# Substitutions in a helical minibinder against a bowfin lectin

The target was the galactose-specific nattectin-like lectin of Amia calva: MKSLYLLCLVGTVAMASTTDLPDCAAGSCTARCPVWGFRHWRRVGRSCFHYFNTAKSFIQAELTCRAQRRSAHLASVHSRYEDRQIFLLISRSNRRNPRTWLGGFRFPQSNKFMWIDGSNWTYENWTPGNPNNEYLEEHCTEMNWSQNEKWNDHDCNNLKPFVCRFPLRRAEENKE

The starting design was an 80-residue minibinder: MSEKDKVTEEEVDEYESQVKMALFILENNFPLEKQIELLKELYDQADDLYKKTDSKKAKKILKFIMDELEEKIENAEKAL

Structure prediction before any mutation:
């Protein structure tokens, strides 16, 4: 009986195609965002994520994220697990796996990338040979360049869909 | 300084564009202490480029950038 309630599995998602899943153990599967008004966002660990299938520049995408909620930004990525969940979020929404803005950028003349949400830059998943400085304008981070899930640096003025992220407040985490 | 180390007018034009984006990001996303740190880094970069270009036009652009950055640093330090 409990195996019929393995709510994090793709099979149970197919059964429940309505997007309303039974309760999942916190932090052990992706679920609906627990924040009122954001239930169409996906929870990954202690943050909520949403893919916007609207082409915008890096700056305009960031402004769109911030317009959803004050703590929302273009998505930072801090682990292979988060990286994978962001890829799946994109892929479920658009099966073409389009090149998609993440929240990474670098300042002029710098080889150090930063997350626009101010979180520490510790995890990377670059396509081999990237980042490079071939084009002086390539200092924003995209996912799904050449290889699915892999990152590339690209001109920040290009129009791409994007992923937003915001952290859950302590009260919103359901006491993990 | 070798010819390889010289900075072209086109490279300075590109740098100016990058600085505008960098200023937008830092002013809207970071606390004042971090803003000051990043502004000072941009100033040092602009100064380095100034020394590496022979173009009068490029030097004018970089001087304007450095003057703007100095003003922003002063204002941010006063606001602390």
């Amino acid at each position: 009986m409990k195996s019929l309630y393995l709510l994090c599995l793709v099979g149970t998602v197919a059964m429940a195609s309505t997007t309303d899943l039974p309760d999942c153990a916190a932090g052990s599967c992706t679920a609906r965002c627990p924040v009122w008004g954001f239930r169409h966002w996906r929870r990954v660990g202690r943050s909520c994520f949403h893919y916007f299938n609207t082409a915008k520049s890096f700056i305009q995408a960031e402004l769109t994220c911030r317009a959803q909620r004050r703590s929302a930004h273009l998505a930072s990525v801090h682990s292979r697990y988060e990286d994978r969940q962001i890829f799946l979020l994109i892929s479920r929404s658009n099966r073409r796996n389009p090149r998609t803005w993440l929240g990474g950028f670098r300042f002029p003349q710098s080889n150090k990338f930063m997350w626009i949400d101010g979180s520490n830059w510790t995890y990377e998943n670059w396509t081999p040979g990237n980042p490079n400085n071939e084009y002086l304008e390539e200092h924003c981070t995209e996912m799904n360049w050449s290889q699915n899930e892999k990152w590339n640096d690209h001109d920040c003025n290009n129009l791409k869909p994007f992923v937003c992220r915001f952290p859950l407040r302590r009260a919103e985490e359901n006491k993990e | 300084m070798s010819e390889k180390d010289k900075v072209t007018e086109e490279e300075v034009d590109e740098y100016e564009s990058q600085v505008k984006m960098a200023l937008f990001i830092l002013e809207n996303n970071f606390p004042l202490e971090k803003q000051i740190e990043l502004l000072k880094e941009l100033y040092d970069q602009a100064d380095d480029l100034y020394k590496k270009t022979d173009s009068k036009k490029a030097k004018k652009i970089l001087k304007f950038i450095m003057d703007e950055l100095e003003e922003k640093i002063e204002n941010a330090e006063k606001a602390l």

The site centred on a hydrophobic surface formed by the target's Ile59, Phe105, Phe107, Pro108, Met114 and Ile116. Glu62, Leu63 and Arg66 bordered it on a target helix, and the stretch from Leu136 to His139 formed another, partly acidic edge. The binder laid helix 1 across this surface, while helix 2 met the target loop from Phe107 to Gln109.

All structures and outcomes here were computed, and the verdicts reflect predicted interface quality rather than measured binding. Each candidate was made from, and compared with, the best design so far, called the template.

## 1. E14N

Binder Glu14, on helix 1, lay against the target's Glu137, bringing like charges together. Replacing it with asparagine left the score essentially unchanged, and the template was kept. Asn14 only grazed target Leu136 and Glu137, so any relief of repulsion was probably small or offset by lost packing.

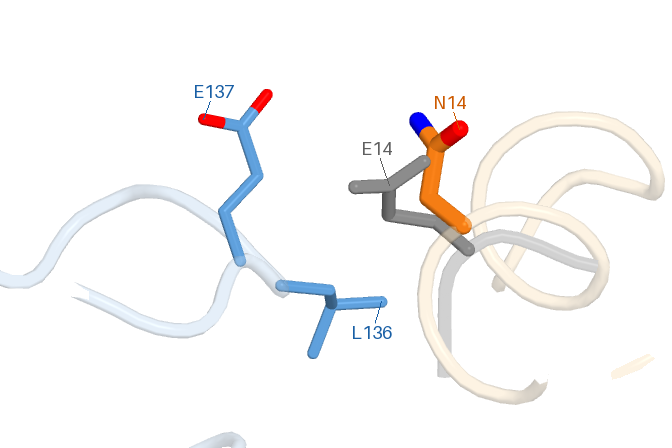
E14N near target Leu136 and Glu137, with the old side chain in gray, the new one in orange and target residues in blue. Throughout, dashed lines are the polar contacts of just the one model drawn; the text follows the consensus of the predictions, so the two can differ.

## 2. E11K

This substitution reversed the charge of binder Glu11, which rested on target Leu136. The calculation favored neither version, so glutamate stayed. Lys11 found no lasting partner on the target, suggesting that the original contact contributed little.

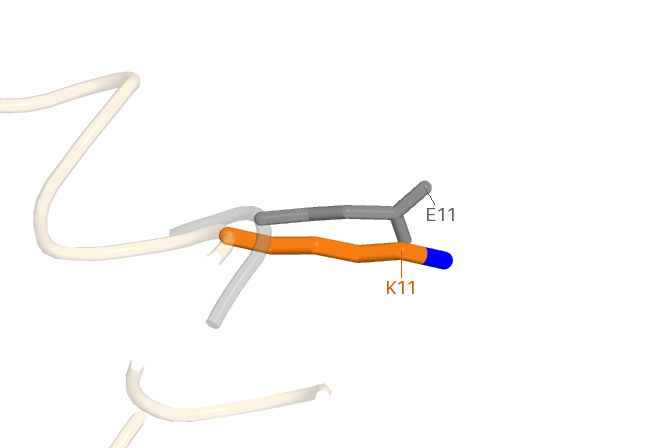
E11K, with the old binder laid onto the new pose and no target residue near enough to draw.

## 3. L42D

Leu42, on binder helix 2, sat against target Phe107 and Pro108. Aspartate in its place gave a predicted loss and was dropped. The candidate could not be placed reliably on the target, plausibly because a short, charged side chain covers nonpolar rings poorly and is costly to remove from water.

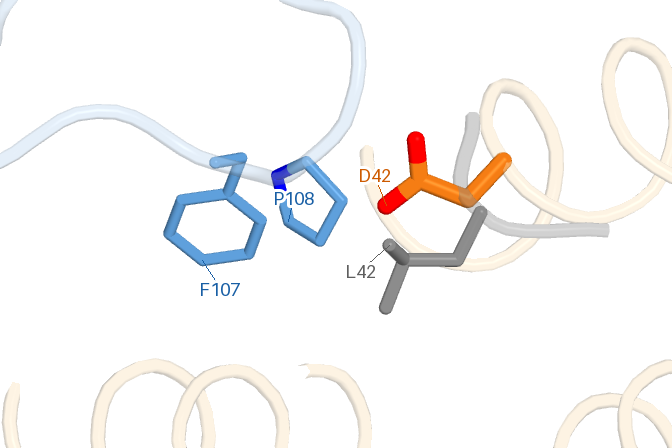
L42D beside target Phe107 and Pro108, with the variant laid onto the earlier design's pose.

## 4. N28F/Q45S

Binder Asn28, on helix 1, hydrogen-bonded through its backbone to target Arg66. Binder Gln45, on helix 2, hydrogen-bonded to the backbone of target Pro108 and touched Gln109. With both replaced, the modelled interface improved, and this candidate became the template.

Phe28 kept the backbone bond and added packing against Arg66, while Ser45 retained only the Gln109 contact. Elsewhere, binder Glu41 gained a salt bridge to target Lys112, and binder Glu11 and Phe30 lost touch with target Leu136 and Met114, respectively. An aromatic ring is a good partner for arginine and may explain the gain, but neither substitution was tested alone.

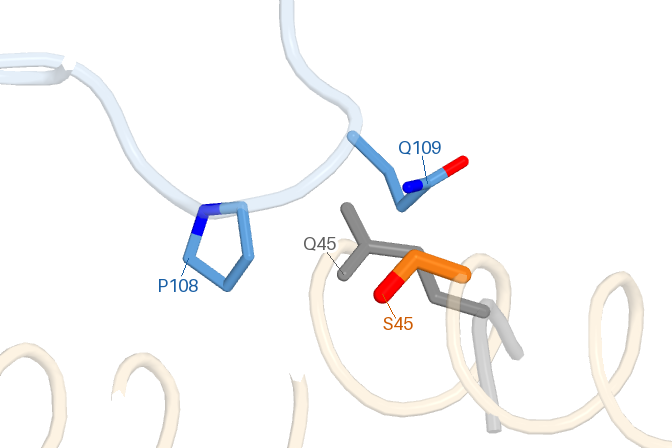
Q45S with target Pro108 and Gln109.

## 5. A22R/L38I

Ala22 on binder helix 1 and Leu38 on helix 2 both touched target Phe107, with Leu38 also reaching Met114. The pair of substitutions was strongly disfavored by the calculation and was discarded. No dependable binding arrangement emerged. A long, charged arginine probably fitted badly where alanine had faced a hydrophobic surface, although the altered branching of isoleucine may also have mattered.

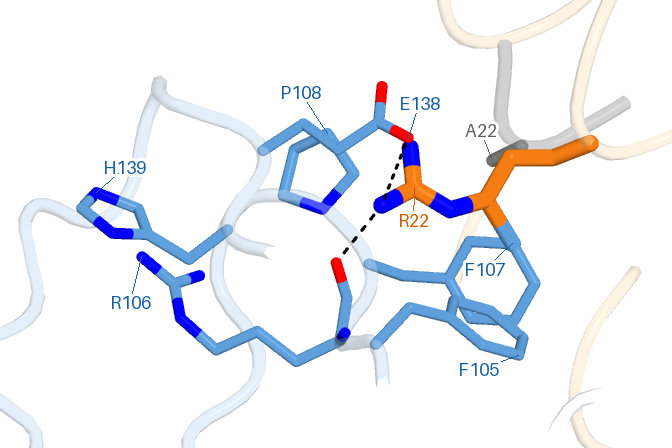
A22R among target Phe105, Arg106, Phe107, Pro108, Glu138 and His139.

## 6. E14R

Binder Glu14, now touching target Leu136 as well as Glu137, was changed to arginine. The candidate scored about level with the template and was not adopted. Arg14 formed a salt bridge with Glu137, while binder Tyr15 lost contact with target Gln109. Since acidic, neutral and basic residues fared alike, charge at this position appeared to matter little.

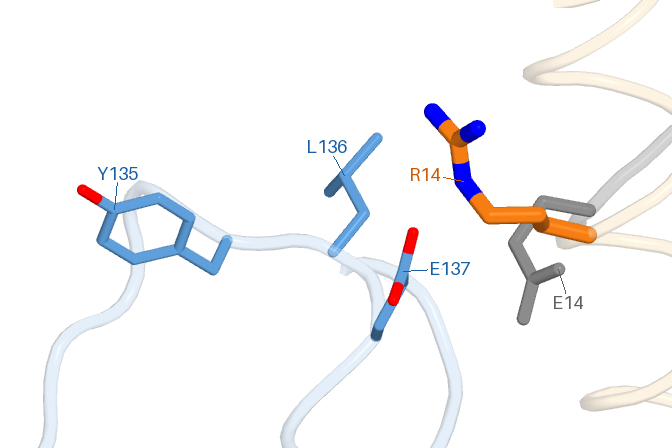
E14R with target Tyr135, Leu136 and Glu137.

## 7. L26Y

Tyrosine replaced Leu26, a residue of binder helix 1 that leaned on target Phe107. The modelled interface deteriorated, so leucine was retained. The binder's placement became uncertain, leaving no contacts to interpret. The larger, more rigid ring may have been hard to accommodate beside Phe107.

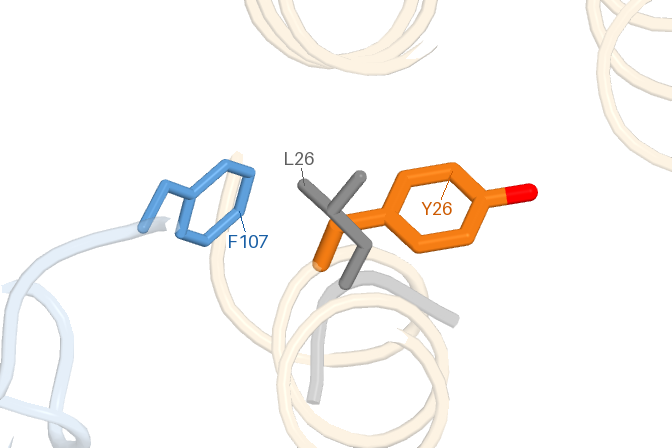
L26Y next to target Phe107.

## 8. N29L

Binder Asn29, at the end of helix 1, hydrogen-bonded to target Glu62, His73 and the backbone of Ile116, and also nestled against Ile116. Leucine was inferior by the score and was not carried forward. The complex was not modelled with confidence. Leucine is similar in size to asparagine but has no side-chain donor or acceptor, so the loss of hydrogen bonding was the likely cause.

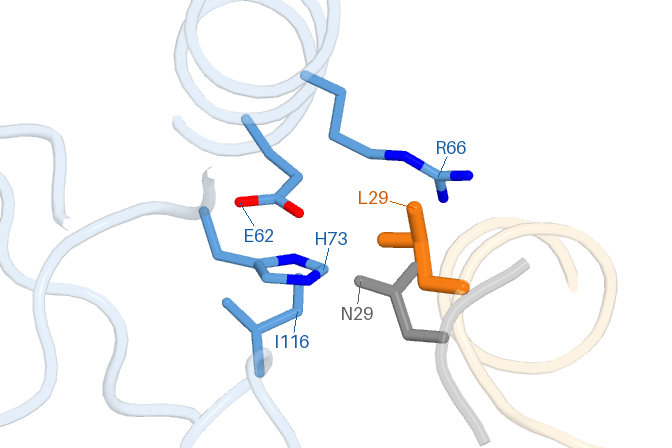
N29L with target Glu62, Arg66, His73 and Ile116.

## 9. F30L

Phe30, in the binder loop after helix 1, contacted target Phe105. A predicted loss followed its replacement by leucine, and the template stood. The candidate had no well-defined position on the target. Hydrophobicity alone seemed insufficient here, perhaps because leucine lacks the reach and flat face of the ring.

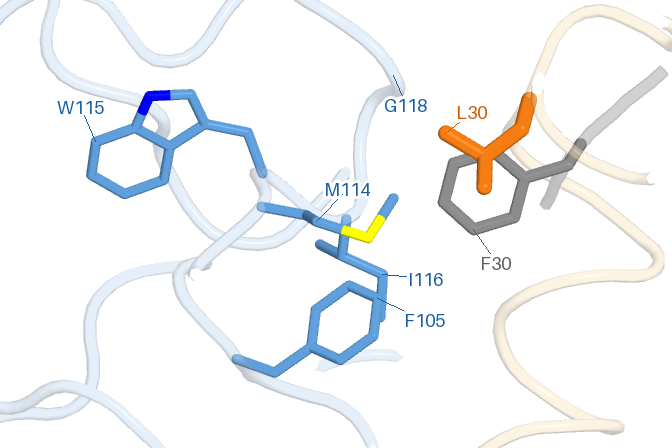
F30L with target Phe105, Met114, Trp115, Ile116 and Gly118.

## 10. Q18V/I25L

Both substitutions fell on binder helix 1, where Gln18 touched target Pro108 and His139, and Ile25 sat among target Ile59, Phe105 and Ile116. The modelled interface deteriorated sharply, and neither was kept. No trustworthy contacts could be read from the model. Valine removed length and polarity at position 18, while leucine reshaped a central hydrophobic contact, and either or both could have been responsible.

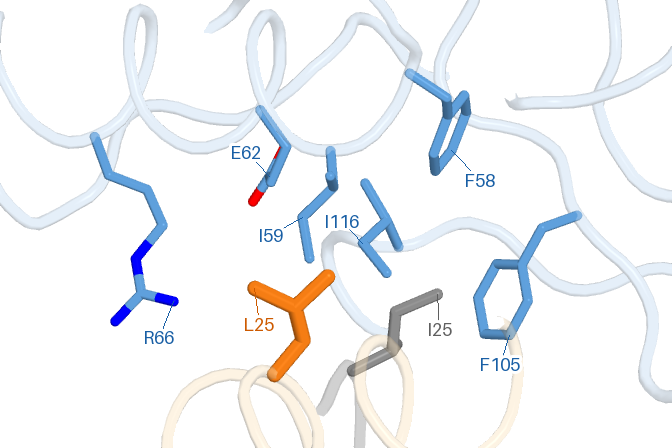
I25L among target Phe58, Ile59, Glu62, Arg66, Phe105 and Ile116.

## 11. L42Y

Binder Leu42, still against target Phe107 and Pro108, was changed to tyrosine. This candidate was far inferior by the score and was set aside. Its binding geometry remained unresolved. Together with the aspartate result, this suggested a space suited to a medium-sized nonpolar side chain, tolerating neither a short acid nor a bulky phenol.

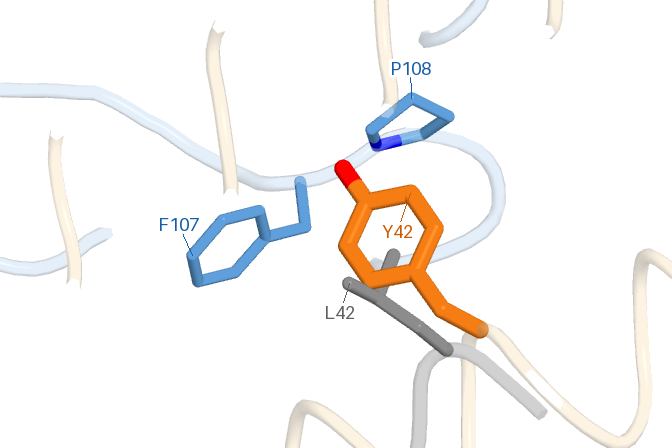
L42Y beside target Phe107 and Pro108.

## 12. Q18H

Histidine replaced binder Gln18, which lay against target Pro108 and His139. The result was a large predicted gain, and the candidate became the template.

His18 kept both neighbours, added contact with target Arg106, and hydrogen-bonded to the Arg106 backbone and to His139. Other contacts shifted too. Binder Val19 and Ala22 picked up target Pro108, binder Ala22 and Leu26 left target Phe107, and binder Phe30 exchanged target Phe105 for Met114. The imidazole probably suited this spot because it combines a flat packing surface with nitrogens able to engage the target's backbone.

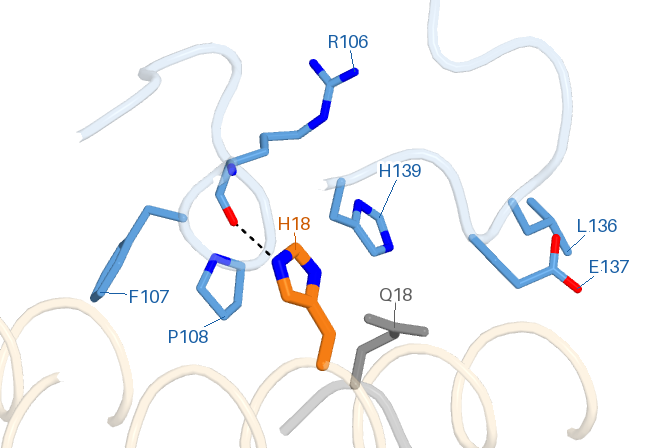
Q18H with target Arg106, Phe107, Pro108, Leu136, Glu137 and His139.

## 13. A22V

Binder Ala22, by now touching only target Pro108, was changed to valine. The calculation favored the substitution, which was carried into the template.

Val22 reached target Phe105 and Phe107 as well as Pro108. Binder His18 and Met21 gained contact with target Glu138, and binder Glu11 regained target Leu136, while His18 lost target His139 and binder Tyr15 lost target Gln109. The added methyl groups likely filled a small hydrophobic gap, one that would have been a poor home for the arginine tried earlier.

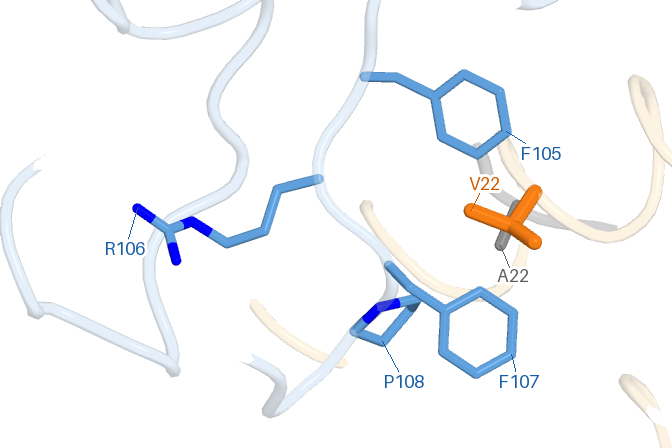
A22V with target Phe105, Arg106, Phe107 and Pro108.

## 14. H18F

Binder His18 hydrogen-bonded to the backbone of target Arg106 and lay among Arg106, Pro108 and Glu138. Exchanging it for phenylalanine produced a large predicted loss, so histidine stayed. The binder could no longer be positioned with any certainty. Phenylalanine is somewhat larger and cannot make that hydrogen bond, which suggested that histidine's polarity or compact size mattered beyond its having a ring.

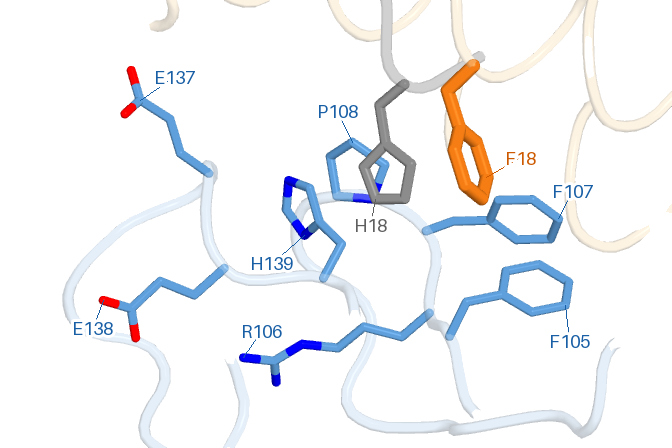
H18F among target Phe105, Arg106, Phe107, Pro108, Glu137, Glu138 and His139.

## 15. F24Y

This substitution added a hydroxyl to Phe24 of binder helix 1, which covered target Ile59 and Leu63. There was no appreciable predicted gain or loss, and the template was kept. Tyr24 held on to Ile59 but not Leu63, and binder Tyr15 gained contact with target Leu136. The hydroxyl seemed to be tolerated without finding a useful partner.

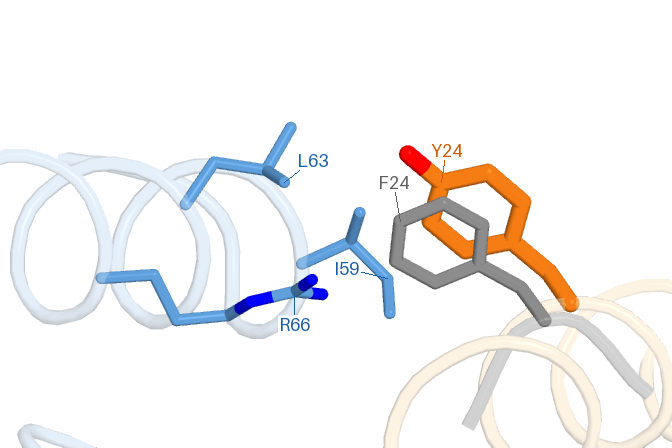
F24Y with target Ile59, Leu63 and Arg66.

## The final design and what the target wants

The best design carried Q18H/A22V/N28F/Q45S. It was far superior to the start by the score, and its interface was predicted with confidence.

Final sequence: MSEKDKVTEEEVDEYESHVKMVLFILEFNFPLEKQIELLKELYDSADDLYKKTDSKKAKKILKFIMDELEEKIENAEKAL

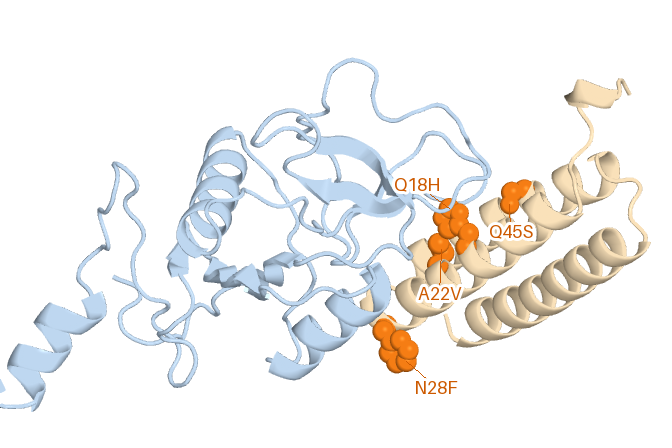
The final complex, with the target in pale blue, the binder in pale orange and side chains that differ from the start as orange spheres.

The predictions favored a closely fitted nonpolar face over the target's Phe105, Phe107 and Pro108. On the binder, that meant a small branched valine at 22, leucine rather than tyrosine at 26 and 42, and an aromatic ring at 30. Binder Met21, Ile25 and Leu38 extended the hydrophobic face, though none was tested alone, and either phenylalanine or tyrosine served at 24.

The calculation also favored polar side chains that reached the target's backbone, with binder His18 bonding to target Arg106 and binder Asn29 to target Ile116. Binder Phe28 and Ser45, facing target Arg66 and Gln109, were supported only as a pair.

Changing the charge at binder positions 11 and 14 brought no predicted benefit, even when a salt bridge formed. The changes to avoid, by these predictions, were making 18 or 29 purely hydrophobic, putting an acid or a bulky ring at 42, enlarging 26, shrinking 30 and, less certainly, placing a long charged side chain at 22.